Single-residue swaps in a minibinder against a DUF2948 family protein

The target is a DUF2948 family protein from Alphaproteobacteria.

Target sequence: MSDPLKIMGRSPEEVTILSGLLQDTTVRVGDIAWLAEEHRFAFVGNRFRWEKKRRFLRPKGERVRTGFHMNGILEAKLHGIDLSQKDEVLALLDIEAHENGDDFFILINFADGKGIRLKAECIEAMLSDLSDDWEALARPHHDA

Starting binder sequence: MLNLEDMMNDSLWVELPANEDGSPAAERARAAIRDLEAGLNKPPPEGEEALGSGRVLSAAEFLRYFRGRRAARERLRVIEARVAAR

Structure prediction before any mutation:
């Protein structure tokens, strides 16, 4: 994979940039994580590479496995998502960050009127195209 | 599509349960975060080779990198159009 993206956004305007790159990302419900004790919200999905030129050998474009996460998250709520349907695929439409007094609300819109709302103490969002061996970096197994 | 009014209407929103340590979703999220954190520890590259270096860019650096390259301008138009079309 050439030119993987690893991009940080620290303002509502920068979240808008990440949102543009994440448009049409497909996300399995079972790949959404609310890590409340760490104040982190995350998902892994398949991002369409909008930044790449369409090429003769790849006329439909290409997708890449991508992680997105936000730090400083205080609350996470959802609308219209059935968490029991782990294999259901959501299509990401956009992510918006809005000031709300001394903190922020984050609105993540998916197709079909589904959404996630986060409350954040600060804006710190990360987009990372994952290496081919990204899962091999998970916790080591302790085998007998 | 949910809008700002919907966002502020607390009656539309239900708690997202926190994921337990060790759940598959939590483990995948942590693996993805570890992959990104490897890029945070890389020194800044010199010159125009920042993209693809594995280093984490700010969104501003990303846009500057692509604006400074003639070949990448078409790609930036796609991103900017998507951002503006919301």
């Amino acid at each position: 994979m050439s030119d993987p993206l690893k991009i940080m956004g620290r303002s509502p305007e920068e979240v808008t940039i990440l949102s543009g790159l994440l448009q049409d990302t497909t996300v399995r419900v079972g790949d959404i994580a609310w890590l409340a004790e760490e104040h982190r919200f995350a998902f892994v999905g398949n991002r369409f590479r909008w930044e790449k030129k369409r090429r003769f050998l790849r006329p439909k474009g290409e997708r890449v496995r991508t992680g997105f996460h936000m730090n400083g998250i205080l609350e996470a709520k959802l609308h219209g998502i059935d968490l029991s349907q782990k294999d259901e695929v959501l299509a990401l439409l956009d992510i918006e960050a809005h000031e709300n007094g001394d903190d922020f609300f984050i609105l993540i819109n998916f197709a079909d009127g589904k959404g996630i709302r986060l409350k954040a103490e600060c804006i710190e969002a990360m987009l990372s195209d994952l290496s081919d061996d990204w899962e091999a970096l998970a916790r080591p197994h302790h085998d007998a | 599509m949910l809008n700002l009014e919907d966002m502020m209407n607390d009656s539309l929103w239900v708690e997202l349960p926190a994921n337990e340590d060790g759940s598959p979703a939590a483990e995948r999220a942590r693996a993805a975060i570890r992959d990104l954190e490897a890029g945070l520890n890389k020194p800044p590259p010199e010159g125009e080779e920042a993209l693809g270096s594995g280093r984490v860019l700010s969104a501003a650096e990303f846009l500057r990198y692509f604006r400074g390259r003639r070949a990448a301008r078409e790609r930036l138009r796609v991103i900017e159009a998507r951002v503006a079309a919301r």

All structures and binding outcomes described here are computational predictions, not measurements.

The first candidate carries M7L. Binder M7, in helix 1, rests against target H98, F105, L107 and R117. With this swap, the binder is predicted to bind about as well as before, so the starting design stays. Leucine keeps the same partners and the backbone hydrogen bond to target R117, suggesting that either hydrophobic side chain fits.

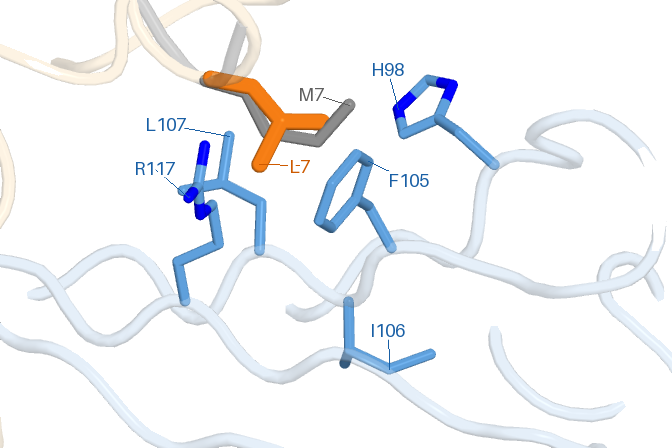
M7L beside target H98, F105, L107 and R117, with the old side chain gray, the new one orange and target residues blue. Throughout, dashed lines are the polar contacts of just the one model drawn; the discussion ignores those that don't recur across predictions.

E27D shortens a helix 2 glutamate that has no consistent target contact. It yields a binder expected to grip just as firmly as the best design so far, and is not kept. The aspartate only grazes target A138 and R139, probably too lightly to matter.

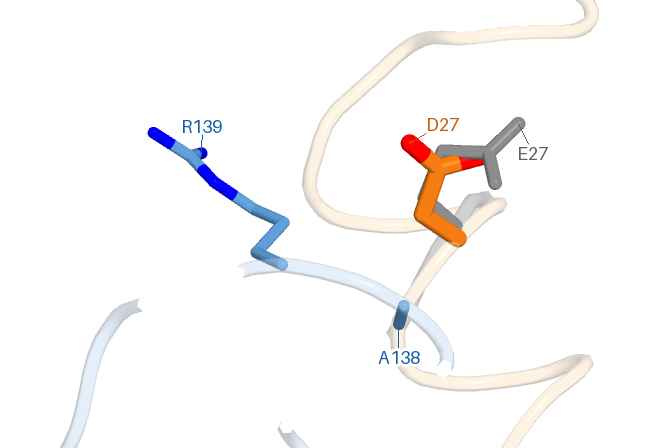
E27D near target A138 and R139.

W13T replaces a loop tryptophan lying against target K77, L78, H79, L107, G115, I116 and R117. The variant is modelled as a roughly equal binder, and tryptophan stays. Threonine reaches only target K77, while nearby binder residues trade contacts, with L2 gaining target G113 and M7 gaining target G115. This rearrangement may offset the missing ring.

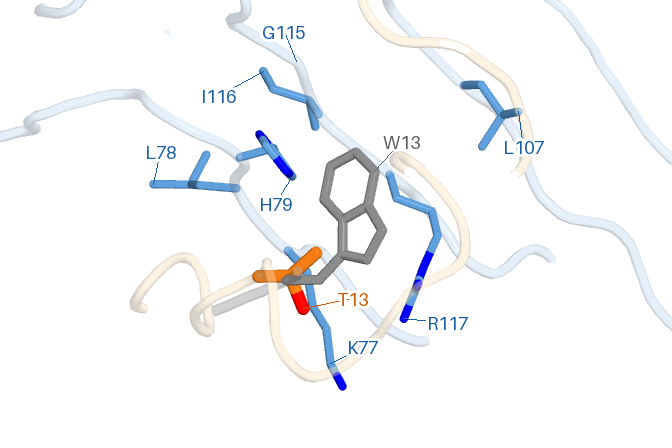
W13T with target K77 to H79, L107 and G115 to R117.

A25Y enlarges a helix 2 alanine that brushes target G30, I32 and A33. Predicted association is disfavored relative to the best design so far, and the swap is dropped. Tyrosine meets target K86, but binder R28 loses its hydrogen bond to the target G30 backbone, and binder A31 leaves target W134. The bulky ring likely displaces the helix.

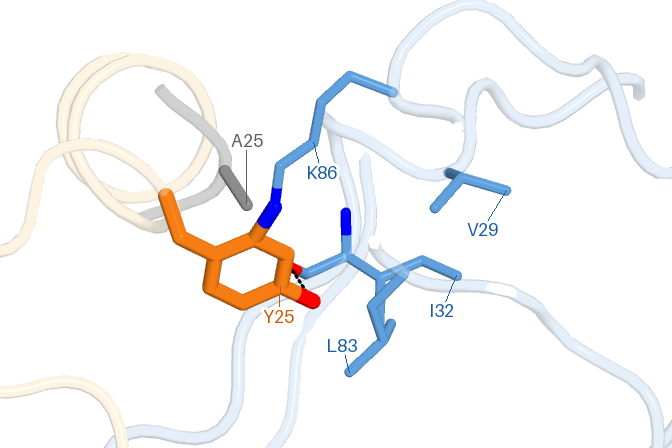
A25Y near target V29, I32, L83 and K86, with the old binder laid onto the new pose.

A26M alters the next alanine, which lightly contacts target A33 and L35. Computed binding ends up about the same, so alanine remains. Methionine settles against target L35, but the salt bridge from binder E37 to target R40 disappears, and the gains and losses may cancel.

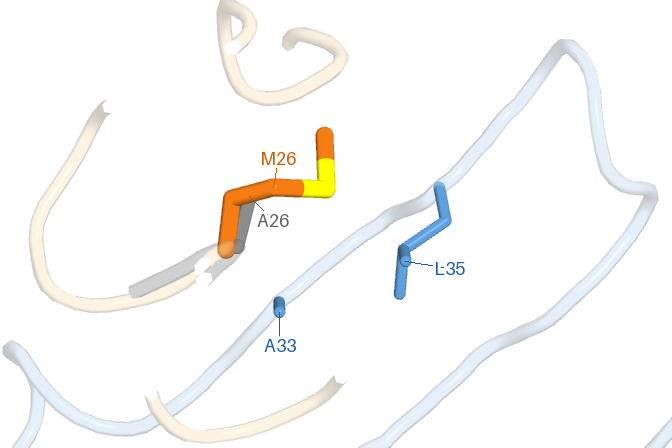
A26M beside target A33 and L35.

R75F replaces a helix 4 arginine that leans on target E51 and K52. The resulting binder has a similar predicted grip and is set aside. The ring lies against target G20, L21 and W50, while binder I79 loses target L21, so one hydrophobic contact may simply replace another.

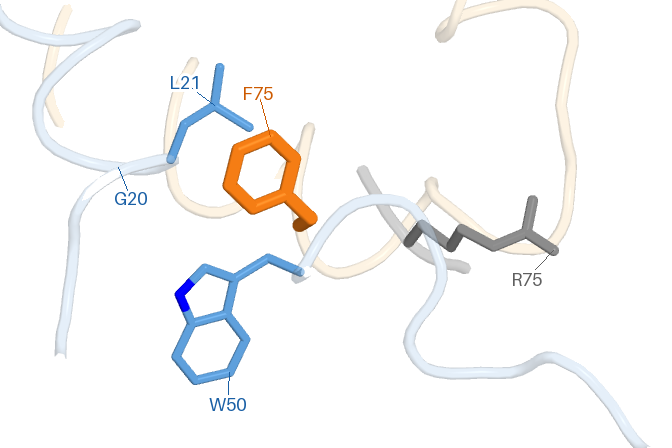
R75F with target G20, L21 and W50, the old binder superimposed on the new pose.

I79L changes a helix 4 residue touching target L21 and E51. Versus the best design so far, this candidate is predicted to be about equally good, and is not adopted. Leucine contacts target G20 and L21, plausibly doing much the same job as its isomer.

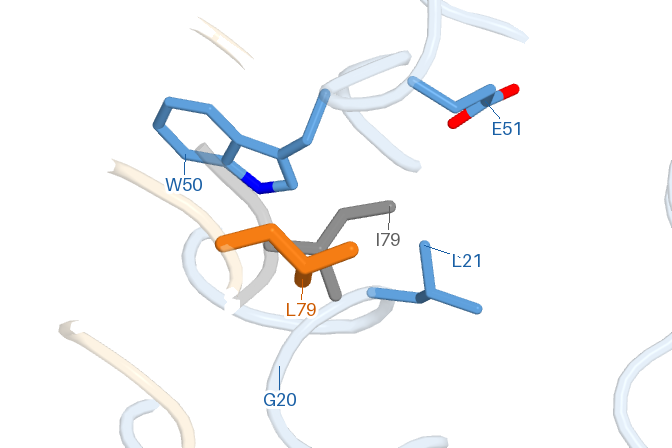
I79L among target G20, L21, W50 and E51.

L36F replaces a helix 2 leucine resting on target M126 and S128. For this binder, computed association is favored, and it becomes the best design so far. Phenylalanine keeps both partners and adds target K6, M8 and H69. Binder D35 gains a backbone hydrogen bond to target K6, although binder V56 loses target I7 and M8. The broad ring probably covers this strand surface more fully than leucine can.

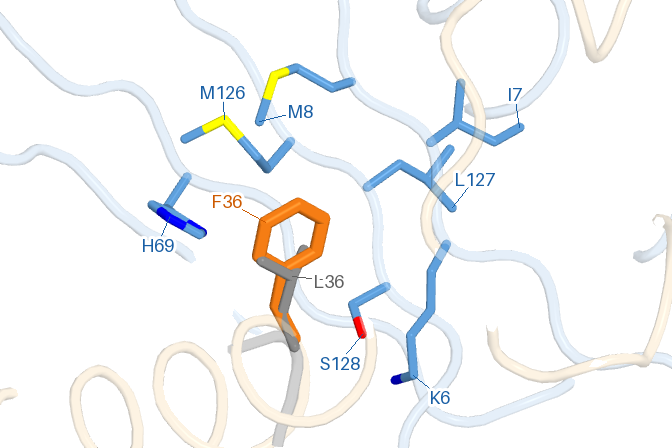
L36F against target K6, M8, H69, M126 and S128.

With F36 in place, V83I extends a helix 4 valine that touches target E13 and T16. The binder is expected to bind about as well as before, and valine stays. Isoleucine also reaches target I17, apparently too small an addition to count.

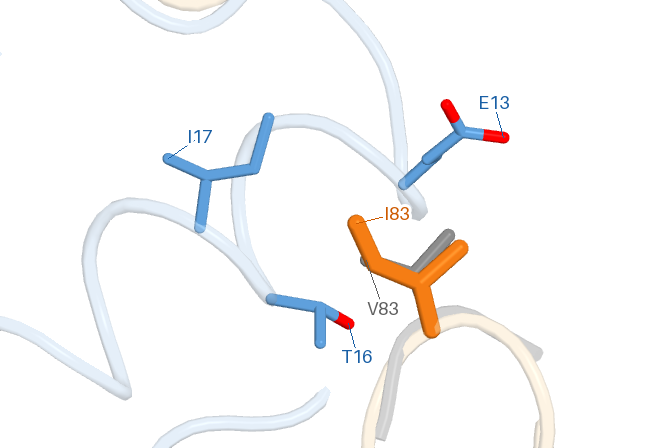
V83I beside target E13, T16 and I17.

A18I enlarges a loop alanine that skims target W34 and A36. It yields an equally firm modelled grip and is not retained. Isoleucine makes fuller contact with both, but binder L16 loses target K77 and L78, which may erase the benefit.

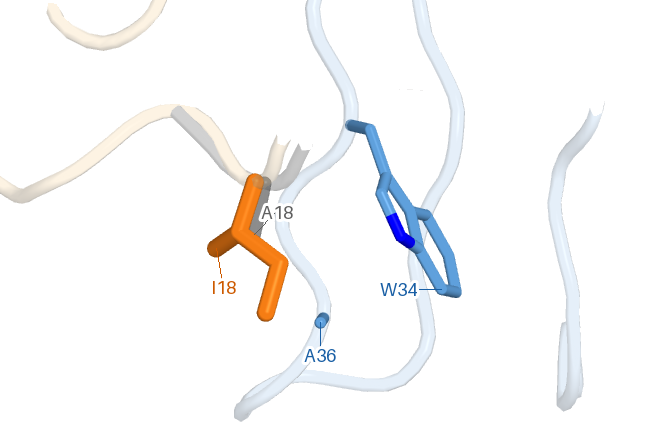
A18I next to target W34 and A36.

V56E puts a charge on a loop position that touches target K6. Versus the best design so far, the variant is predicted to be the weaker binder, and is discarded. Glutamate contacts target M8 and forms a salt bridge with target R10. However, binder D35 and L57 lose their backbone hydrogen bonds to target K6, and binder D35 and E48 now sit near the like charges of target D133 and D3, respectively. These costs likely outweigh the new ion pair.

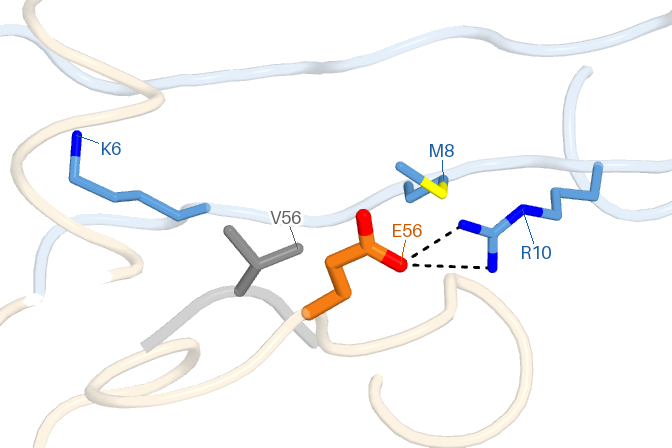
V56E with target K6, M8 and R10.

D35E lengthens a helix 2 aspartate that forms a salt bridge with target K6, hydrogen bonds to target S131 and touches target L130 and W134. Predicted association is on par with the best design so far, which is unchanged. Glutamate loses the salt bridge and the tryptophan contact but keeps the rest, including the backbone hydrogen bond to target K6, which may suffice.

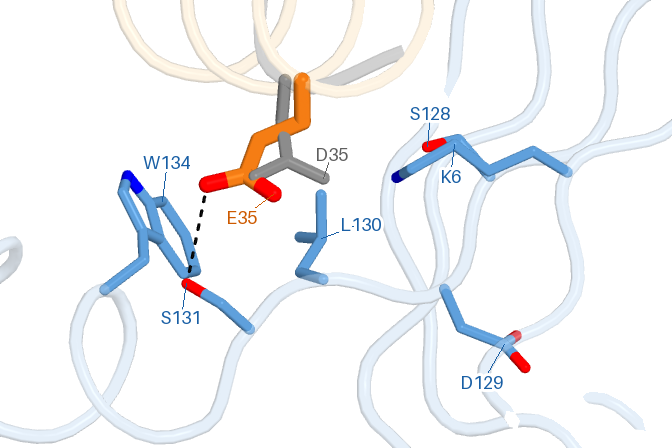
D35E among target K6, L130, S131 and W134.

E15D shortens a loop glutamate in marginal contact with target A76 and K77. Computed binding ends up much as before, and glutamate remains. Aspartate forms a salt bridge with target K77, perhaps worth little because water competes for both charges.

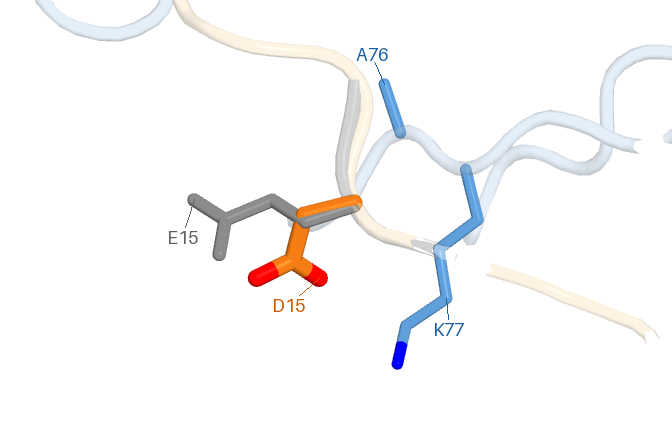
E15D near target A76 and K77.

L2F replaces a loop leucine set against target H79 and L107. It gives a binder expected to hold on just as firmly, and is not carried forward. The ring adds packing with target N109, G113, K114 and G115, while binder L12 loses its packing with target H79, a possible trade-off.

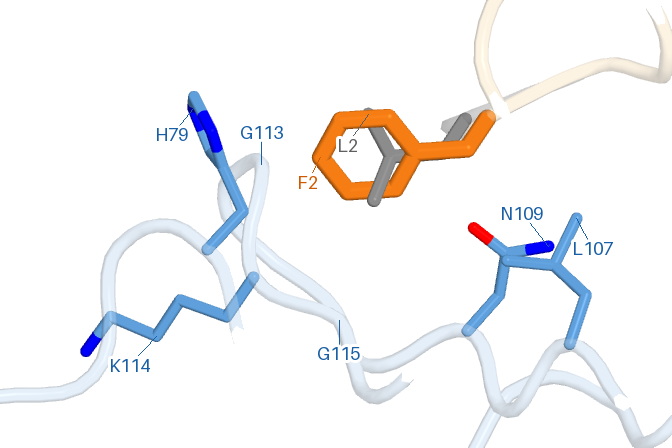
L2F beside target H79, L107, N109 and G113 to G115.

A72G removes a methyl group that touches target E51 from the loop before binder helix 4. The variant is predicted to be the stronger binder and becomes the best design so far. Glycine only brushes target W50 and E51, so the contacts do not explain the gain. Its greater backbone freedom may help the adjoining helix settle.

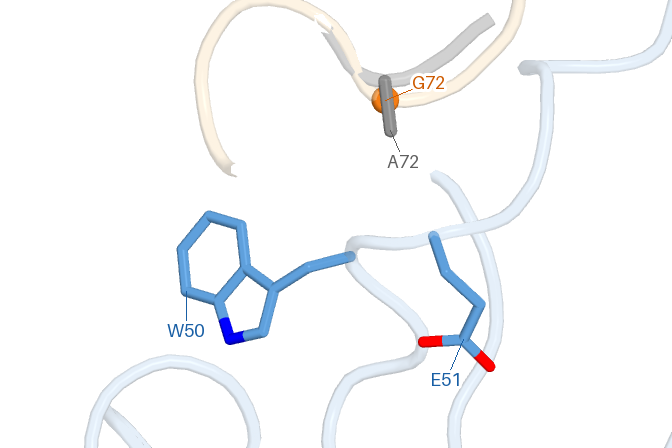
A72G near target W50 and E51.

On the design carrying F36 and G72, R30H replaces a helix 2 arginine that touches target L35 and forms a salt bridge with target E38. Modelled association is on par with the best design so far, so arginine stays. Histidine contacts both residues and hydrogen bonds to the glutamate, apparently an adequate substitute.

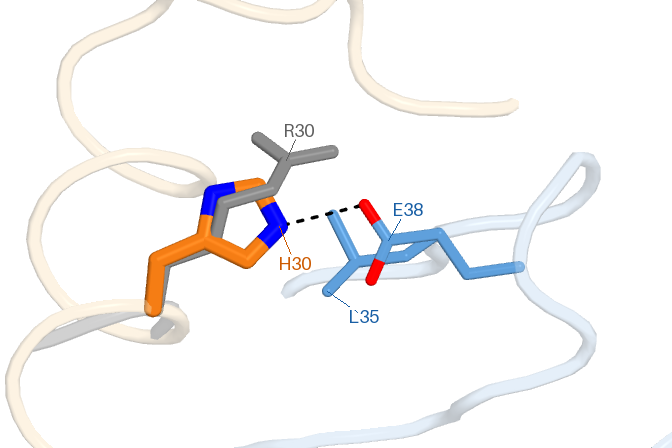
R30H with target L35 and E38.

L40W enlarges a helix 2 leucine that just reaches target M8. The binder is predicted to bind about as well as before, and leucine is kept. Tryptophan lies more fully against that methionine but finds no other partner, which may limit its value.

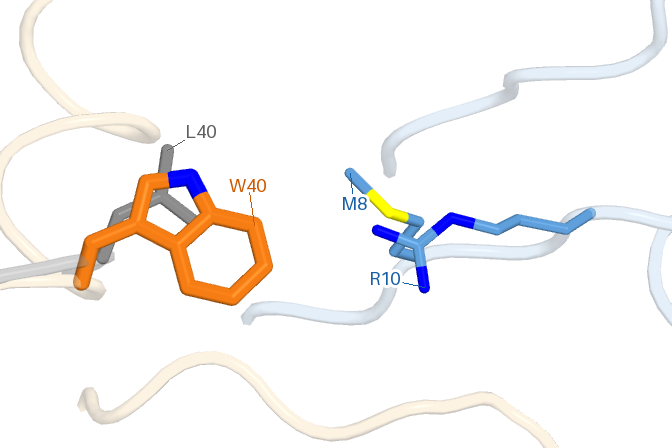
L40W near target M8 and R10.

The best design overall combines L36F and A72G. It is predicted to bind far better than the starting design, and its interface is modelled with confidence.

Final binder sequence: MLNLEDMMNDSLWVELPANEDGSPAAERARAAIRDFEAGLNKPPPEGEEALGSGRVLSAAEFLRYFRGRRAGRERLRVIEARVAAR

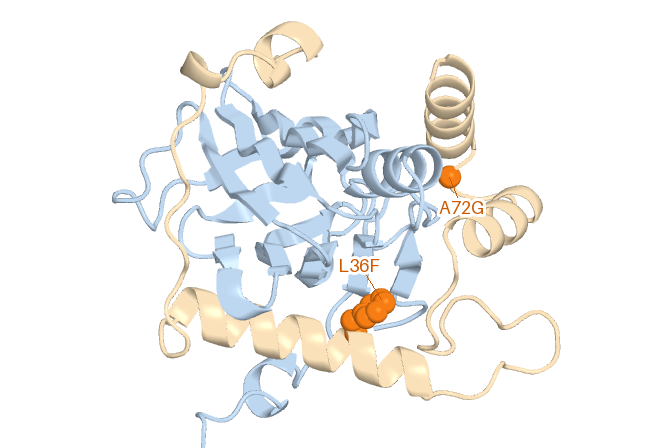
The final complex, with the target pale blue, the binder pale orange and the changes from L36F and A72G as orange spheres.

The predictions favor an extended interface of hydrophobic packing and backbone hydrogen bonds. Binder V14, L16 and N19 pair with the backbone of target L78, A76 and W34, while binder L57 and A59 pair with the target strand bearing K6 and M8. Hydrophobic binder residues cover target F105 and L107 (from M7), target W34 and F41 (from L16), and target I17 and L21 (from F62, L63 and I79 between them). Binder D10, R28 and E37 supply complementary charges to target R117, D31 and R40. Most of these positions are never varied, so their importance is inferred from structure alone.

The clearest predicted preferences are for phenylalanine at binder position 36, spanning target K6, M8, H69, M126 and S128, and for glycine at binder position 72. The predictions also favor a small residue over tyrosine at binder position 25, and nonpolar valine over glutamate at binder position 56. Elsewhere, extra bulk or an added salt bridge brings no clear computed gain, and the swaps to avoid appear to be those that win a side-chain contact at the expense of hydrogen bonds involving the backbone.